Reading a Binding Site: Notes on a Minibinder for a CO Dehydrogenase Subunit

The site in these notes poses a mixed chemical problem. The target offers a sheet surface where arginines sit beside greasy side chains, with a glutamine and a few glycines among them. At its edge, a loop holds out a tyrosine. A binder has to cover the greasy parts, answer the positive charges, and avoid burying polar groups without partners. The target is carbon monoxide dehydrogenase subunit G from Lapillicoccus, and the binder is a minibinder of 94 residues.

Target sequence: MAAVVRRTVDAPVDRVWATVTDFAGYGRWIPLTRMRTDPGEPRVGWQFGGFTGLGPVGFLDSMLVTVWEPPADGVSRATFSVRKTGYVLAGWADVVLEPRDAGTRTQLTWTEEIVPRPVAVGRLLAAVADPLTERLFGRAVDAMAAEAAQAGRPA
Starting binder sequence: MMEEKAKEFLKKRYGLDVEVEYEGVEVDEDFLEKALKKMFDLYEASEEFQEELVSNPYQESFMEYFSNDKYHLWIKAIVDKDAKPTKVEISAEN

Folding the sequences together gives this model.
Amino acid sequence: MAAVVRRTVDAPVDRVWATVTDFAGYGRWIPLTRMRTDPGEPRVGWQFGGFTGLGPVGFLDSMLVTVWEPPADGVSRATFSVRKTGYVLAGWADVVLEPRDAGTRTQLTWTEEIVPRPVAVGRLLAAVADPLTERLFGRAVDAMAAEAAQAGRPA
Amino acid sequence: MMEEKAKEFLKKRYGLDVEVEYEGVEVDEDFLEKALKKMFDLYEASEEFQEELVSNPYQESFMEYFSNDKYHLWIKAIVDKDAKPTKVEISAEN
């Protein structure tokens, strides 16, 4: 089942975009996680991954960018999508940013499905684990939103 | 030197002729070989994973992470259109 997080963020689309696409920095919001990205700027085909664990014990959740539509002139709708590419987790995420209140705020919609591999078995198990997973996912999105809202505020 | 060791291991163990790029600290040979073995044994064993690589028009690589009490090791295998590895990039840190 896909989880959906919707938030209105007190920042324009370009500022929210810069925060949510800082994939190398995701360890700020996801505990016990080391990030690695492809070099250069994100594009369709660009990959990144997060290893979540204690020492050698954990799992890699890697993602491939399948949609990359950044904001134009900082006030337009922006979106990116990823597909999970690791041995442990399958699934996808869609992130949509829409301007609100004459571009002073952003409606952030983050939709993500996480399915343990092998996928046939993982779909049966996901319904049991979903409530805790959704809470942890929502907290990471909230931390991103709070950081975006604080960026660029006058001193 | 770490590049040559990885290249020789992959050729011997899997018959792969790949380019290897290595960056970062040198790691124990045993650790490097165990990491490569785990990554490529999983790749060879998983038909589902290989089918996804072939069917995904945007995916040109897959990656894994390994660590022990001394090192963190990131390995990326770059693949061709048939999902066959052609290059391996390795990054190691303390």

All the structures here, and every statement about binding, come from computation; nothing has been measured. Each candidate changes the running best, and its edits are kept only if the prediction improves.

In the starting model, binder Leu42 and Phe49, both on helices, rest against target Tyr87. Binder Glu48 and Glu52 form salt bridges with target Arg117. On the binder's strands, Met63 covers target Gln47, Phe48, Leu60 and Ser62, while Trp74 lies over target Arg34, Met35, Arg36 and Leu60. Binder Lys76 pairs with target Asp38, and binder Glu23 with target Arg36.

The first candidate carries Met63Arg, in the middle of a binder strand. Introducing Met63Arg into the binder is predicted to lower its affinity for the target. Methionine covers four target residues here. Arginine keeps only Gln47 and gains a salt bridge with target Asp38, and the binder's Ser61 loses its backbone hydrogen bond to Gln47. A likely reason is that a charged side chain is a poor replacement for a greasy one beside Phe48 and Leu60. Met63 stays.

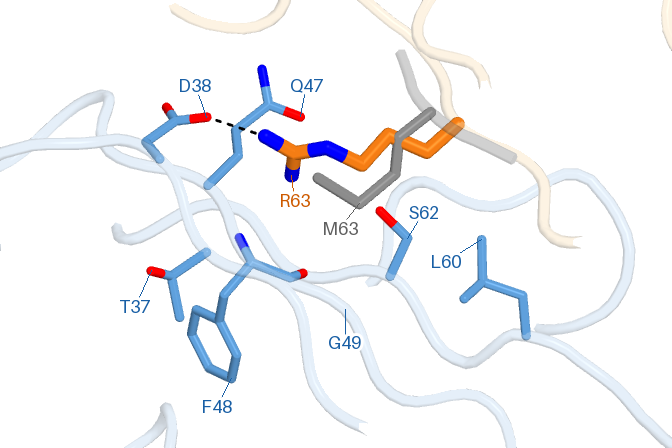
Close-up of Met63Arg, with the old side chain in gray, the new one in orange and target residues, including Asp38, Gln47, Phe48 and Leu60, in blue. Each close-up shows one of several predicted models, with close polar atoms joined by dashes; only those that persist from model to model count as bonds in the text.

The next candidate turns to helix 3 with Phe49Met. The binder bearing Phe49Met is predicted to engage the target about as tightly as the running best does. Phenylalanine rests on target Tyr87; methionine does too, and also touches target Gly86. Elsewhere, binder Tyr43 loses its backbone hydrogen bond to Tyr87. Both side chains are nonpolar and fill similar space, which may be why little changes. With no gain predicted, Phe49 stays.

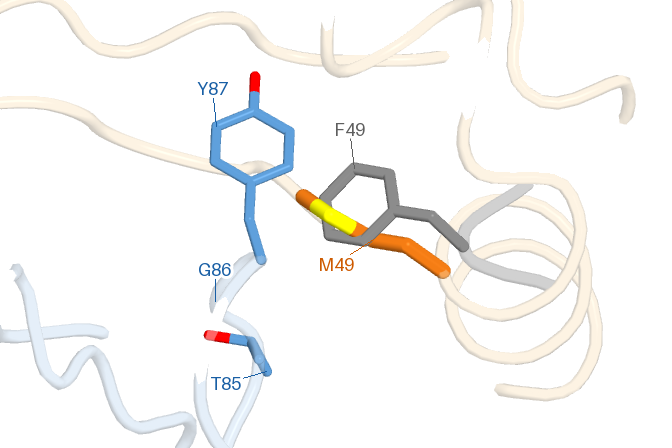
Close-up of Phe49Met beside target Thr85, Gly86 and Tyr87.

Lys12Glu reverses a charge on helix 1. Probably, Lys12Glu leaves the binder binding the target about as tightly as before. Neither the lysine nor the glutamate has a steady contact with the target, so even a full reversal of charge has little to act on. Lys12 stays.

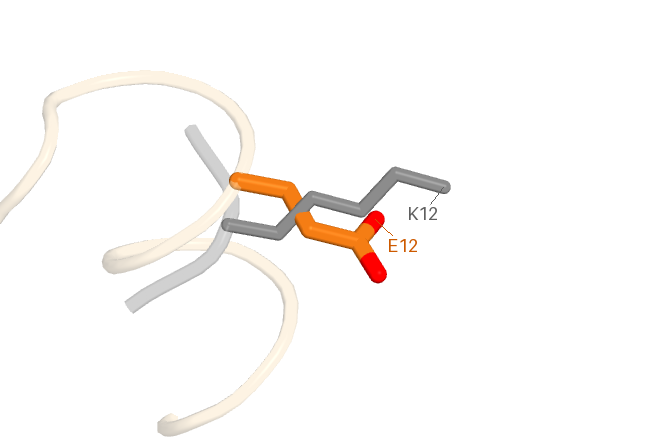
Close-up of Lys12Glu, where no target residue is close enough to be drawn.

Three edits now arrive together: Phe49Tyr on helix 3, and Tyr58Leu and Glu60Asn in the loop before strand 2. Introducing Phe49Tyr + Tyr58Leu + Glu60Asn into the binder is predicted to raise its affinity for the target. Tyr49 still lies on target Tyr87, and its side chain now hydrogen-bonds to the backbone of target Thr85. At position 58, tyrosine touches target Val44, whereas leucine touches both Val44 and Thr66. Residue 60 has no steady contact in either form, and binder Glu48 loses its salt bridge with target Arg117. The tyrosine's added hydroxyl may help by finding a polar partner while the ring stays in place, but the three edits are not separated, so none can take the credit. All three are carried forward into the new running best.

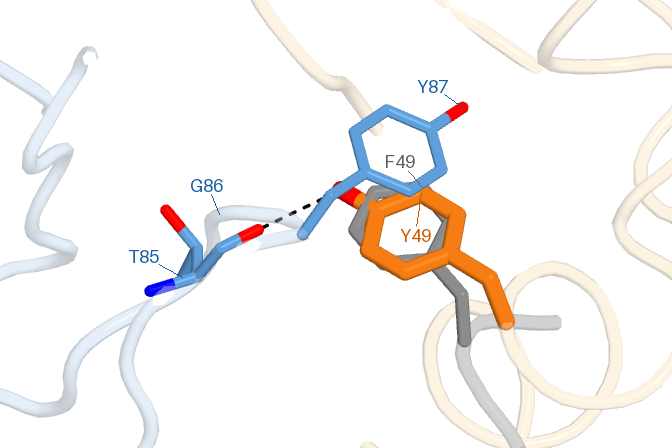
Close-up of Phe49Tyr beside target Thr85, Gly86 and Tyr87.

Met63Arg returns, now on this new background. The binder bearing Met63Arg is predicted to engage the target less tightly than the running best does. Methionine covers target Gln47, Phe48 and Ser62; arginine gives up all three and holds only a salt bridge with Asp38. As before, one charge pair seems not to repay the lost nonpolar cover. Met63 stays.

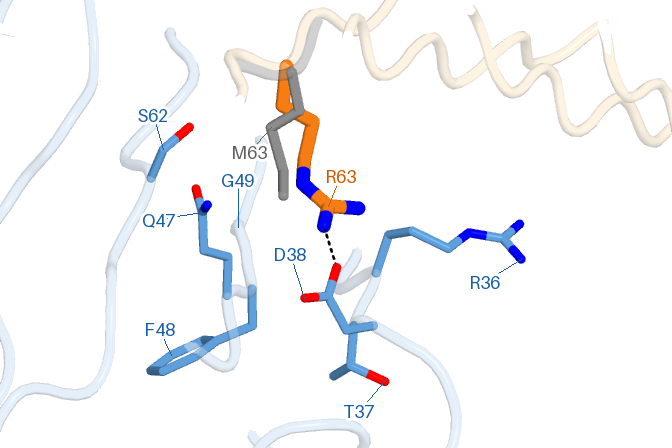
Close-up of Met63Arg on the updated binder, with target residues including Asp38, Gln47, Phe48 and Ser62.

Glu93Arg reverses a charge on strand 4, at the edge of the interface. Probably, Glu93Arg leaves the binder binding the target less tightly. The glutamate only grazes target Arg34, and the arginine has no steady contact at all. Binder Trp74 picks up target Gly50 and Phe51, yet the prediction still falls. Placing a positive charge near a positive target residue is the plausible cause. Glu93 stays.

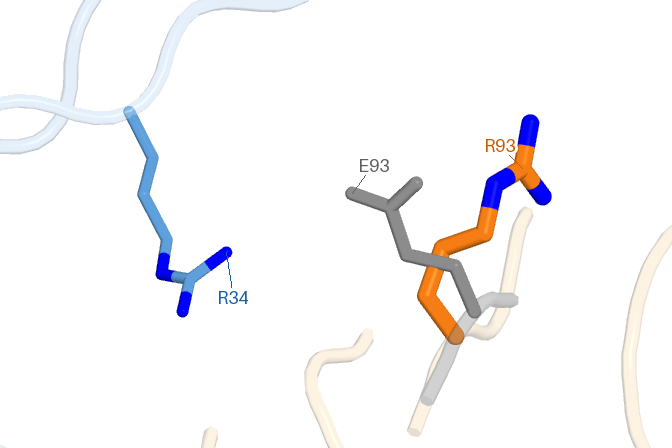
Close-up of Glu93Arg near target Arg34.

Also on strand 4, Ser91Tyr swaps a small polar residue for a large aromatic one. Introducing Ser91Tyr into the binder is predicted to raise its affinity for the target. Serine makes a hydrogen bond to target Arg36; tyrosine instead lays its bulk against that same arginine. The binder's Glu23 loses its salt bridge with Arg36, so the gain comes in spite of a lost charge pair. An aromatic ring can stack well on an arginine side chain, which probably outweighs the lost polar contacts. Tyr91 is carried forward.

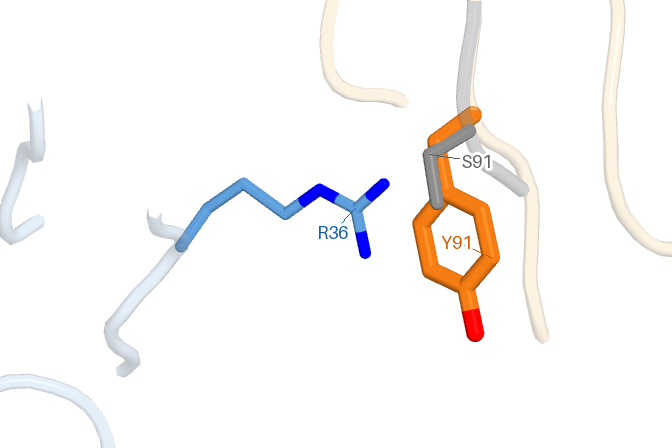
Close-up of Ser91Tyr beside target Arg36.

Met63Arg is tried again with Tyr91 in place. The binder bearing Met63Arg is predicted to engage the target much less tightly than the running best does. This time the arginine looks well occupied: it pairs with target Asp38, hydrogen-bonds to the backbone of Gln47 and lies against Gln47. Yet contact with Phe48 and Ser62 is gone, binder Glu64 leaves target Tyr87, and binder Trp74 leaves target Leu60. The new polar contacts probably do not pay for the lost nonpolar cover. Met63 stays.

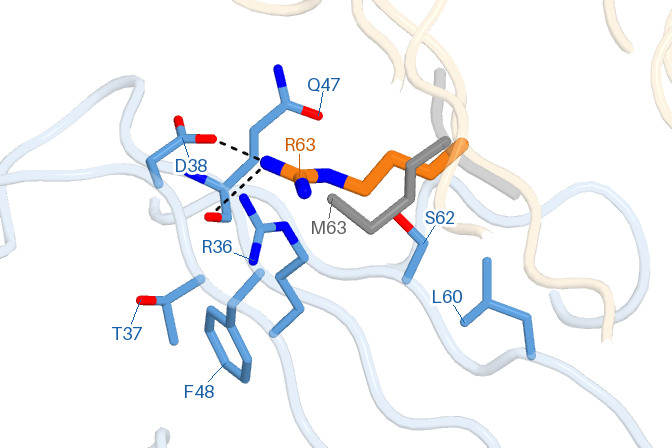
Close-up of Met63Arg with Tyr91 present, showing target residues including Asp38, Gln47, Phe48 and Leu60.

The next candidate combines Leu42Trp on helix 2 with Ser61Val and Tyr65Val on strand 2. Probably, Leu42Trp + Ser61Val + Tyr65Val leaves the binder binding the target much less tightly. Trp42 still rests on target Tyr87, as leucine does. Val61 touches target Gln47 but cannot keep serine's hydrogen bond to it. Val65 keeps Phe51 and gains Leu60 but loses Arg34, and binder Ser67 drops its hydrogen bond to the backbone of target Gly55. Lost polar contacts are a reasonable suspect, though the edits cannot be told apart. None is kept.

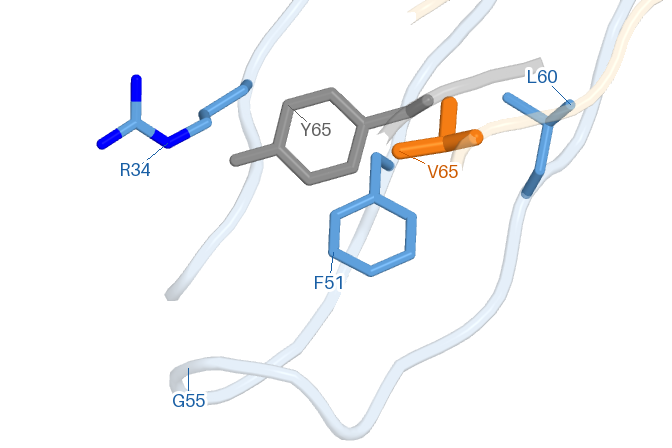
Close-up of Tyr65Val beside target Arg34, Phe51, Gly55 and Leu60.

Leu58Arg and Gln59Val change the loop, and Phe62Ile changes the strand that follows. Introducing Leu58Arg + Gln59Val + Phe62Ile into the binder is predicted to lower its affinity for the target by a wide margin. Arg58 keeps target Thr66 but loses Val44. Val59 barely reaches Leu64 and no longer touches Thr85, while Ile62 loses a marginal contact with Tyr87. Binder Glu93 also loses a salt bridge with target Arg34. Weaker cover along the loop may explain the fall, but the shares are unknown. All three positions revert.

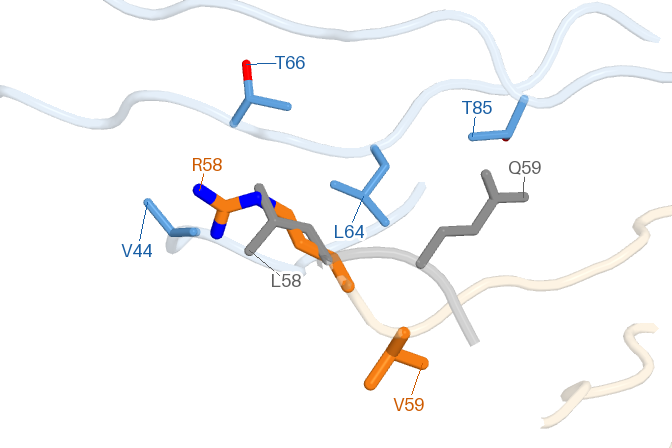
Close-up of Leu58Arg and Gln59Val beside target Val44, Leu64, Thr66 and Thr85.

Gln59Pro tests that loop position alone. The binder bearing Gln59Pro is predicted to engage the target less tightly than the running best does. Glutamine lies on target Leu64 and Thr85; proline only grazes Leu64. Binder Leu58 moves onto Leu64 and binder Asn56 onto target Arg83, but binder Met63 loses Ser62. The shorter proline side chain probably covers too little. Gln59 stays.

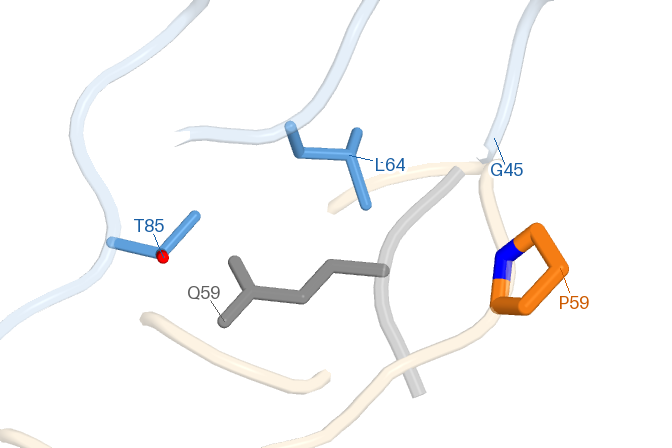
Close-up of Gln59Pro beside target Gly45, Leu64 and Thr85.

Leu58Ser, next door, is also a single edit. Probably, Leu58Ser leaves the binder binding the target less tightly. Leucine rests on target Val44 and Thr66, whereas serine makes only marginal contact with Val44, Gly45 and Leu64. Binder Asn56 and Gln59 both find target Arg83, but binder Glu64 leaves Tyr87. Serine is small and polar, a weak substitute for leucine beside valine. Leu58 stays.

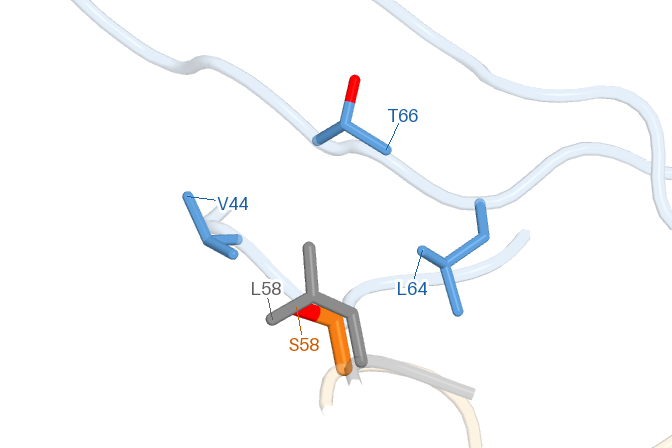
Close-up of Leu58Ser beside target Val44, Leu64 and Thr66.

Tyr65Phe removes a single hydroxyl on strand 2. Introducing Tyr65Phe into the binder is predicted to lower its affinity for the target. Both rings lie on target Arg34 and Phe51, and binder Tyr49 even gains contact with Thr85. The listed contacts therefore do not explain the loss; the missing hydroxyl is the only chemical difference. Tyr65 stays.

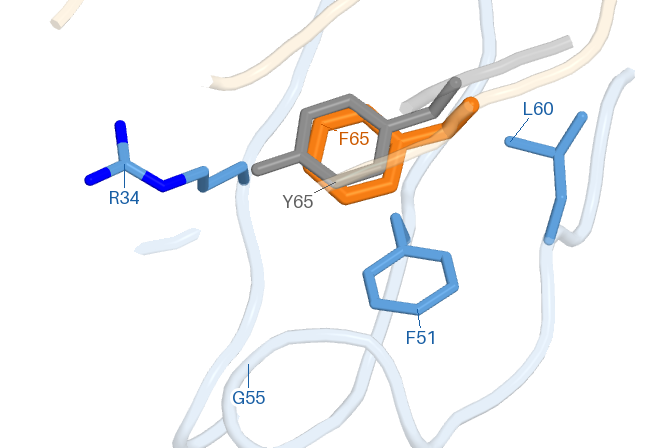
Close-up of Tyr65Phe beside target Arg34, Phe51, Gly55 and Leu60.

Ser46Gly, Glu52Gly and Met63Phe come as a set. The binder bearing Ser46Gly + Glu52Gly + Met63Phe is predicted to engage the target much less tightly than the running best does. Gly46 grazes target Tyr87 just as serine does. Gly52 loses the salt bridge with target Arg117, although binder Glu48 takes one up. Phe63 keeps Gln47 and Phe48 but loses Ser62, and Tyr49 loses its hydrogen bond to the Thr85 backbone. Lost polar contacts may matter, but no single edit can be blamed. None is kept.

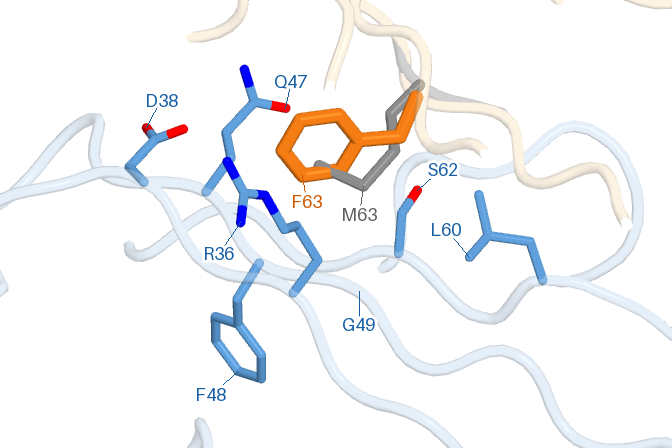
Close-up of Met63Phe beside target residues including Gln47, Phe48, Leu60 and Ser62.

Ser61Gly strips a side chain from strand 2. Probably, Ser61Gly leaves the binder binding the target more tightly. Serine's hydrogen bond to target Gln47 gives way to one from the glycine's backbone, and binder Asn60 adds another to the same glutamine. Binder Leu58 loses Thr66 in exchange. Gln47 probably stays well satisfied without the serine side chain. Gly61 is carried forward.

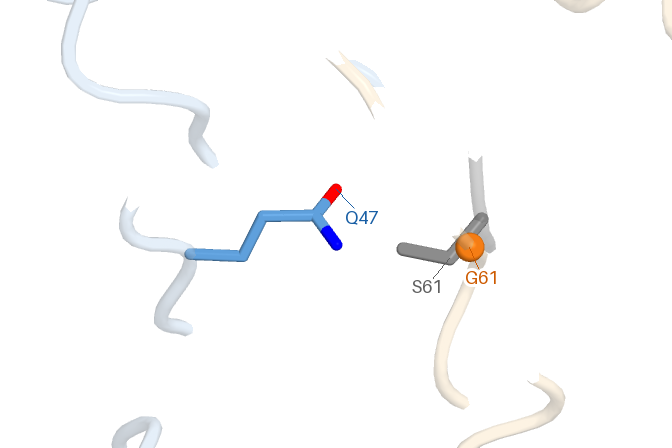
Close-up of Ser61Gly beside target Gln47.

This last candidate is the best overall. It combines Phe49Tyr, Tyr58Leu, Glu60Asn, Ser61Gly and Ser91Tyr, and it is predicted to bind far better than the starting design.

Final binder sequence: MMEEKAKEFLKKRYGLDVEVEYEGVEVDEDFLEKALKKMFDLYEASEEYQEELVSNPLQNGFMEYFSNDKYHLWIKAIVDKDAKPTKVEIYAEN

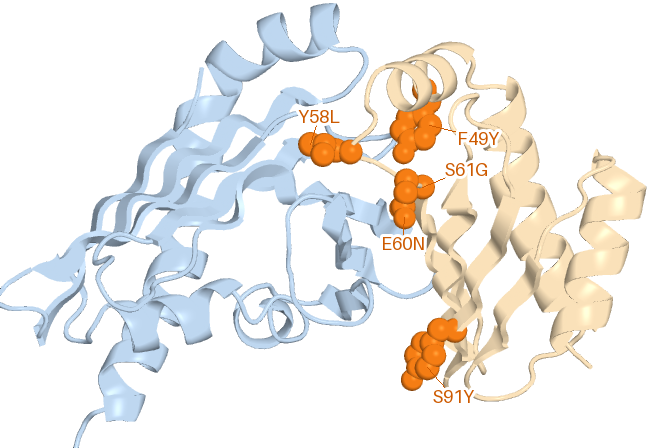
The whole final complex, with the target in pale blue, the binder in pale orange and the side chains that differ from the start as orange spheres.

What does this target want from a binder? The predictions favor an unbranched, nonpolar side chain at binder position 63, over target Gln47, Phe48 and Ser62. Arginine there is predicted to be worse on every background tried, even when it reaches Asp38; phenylalanine appears only in a losing set, so its own effect is open. At 58, leucine is favored over serine against Val44. At 59, glutamine is favored over proline, spanning Leu64 and Thr85.

Aromatic residues suit positions 65 and 91, which face target Arg34 and Arg36, and at 65 the tyrosine hydroxyl appears to matter. Position 49 needs a side chain that can rest on Tyr87; tyrosine adds a hydrogen bond to the Thr85 backbone, though its benefit is not isolated. At 61, glycine is favored over serine, with Gln47 held by backbone and neighbor. At 93, negative charge suits Arg34, and positive charge is best avoided. Glu52, facing Arg117, looks sensible but is tested only in company. Binder Trp74, His72 and Lys76 also carry modelled contacts, but no edit tests them.

The broad lesson is to keep the greasy center covered, meet the arginines with aromatic rings or acids, and not trade nonpolar cover for a single new charge pair.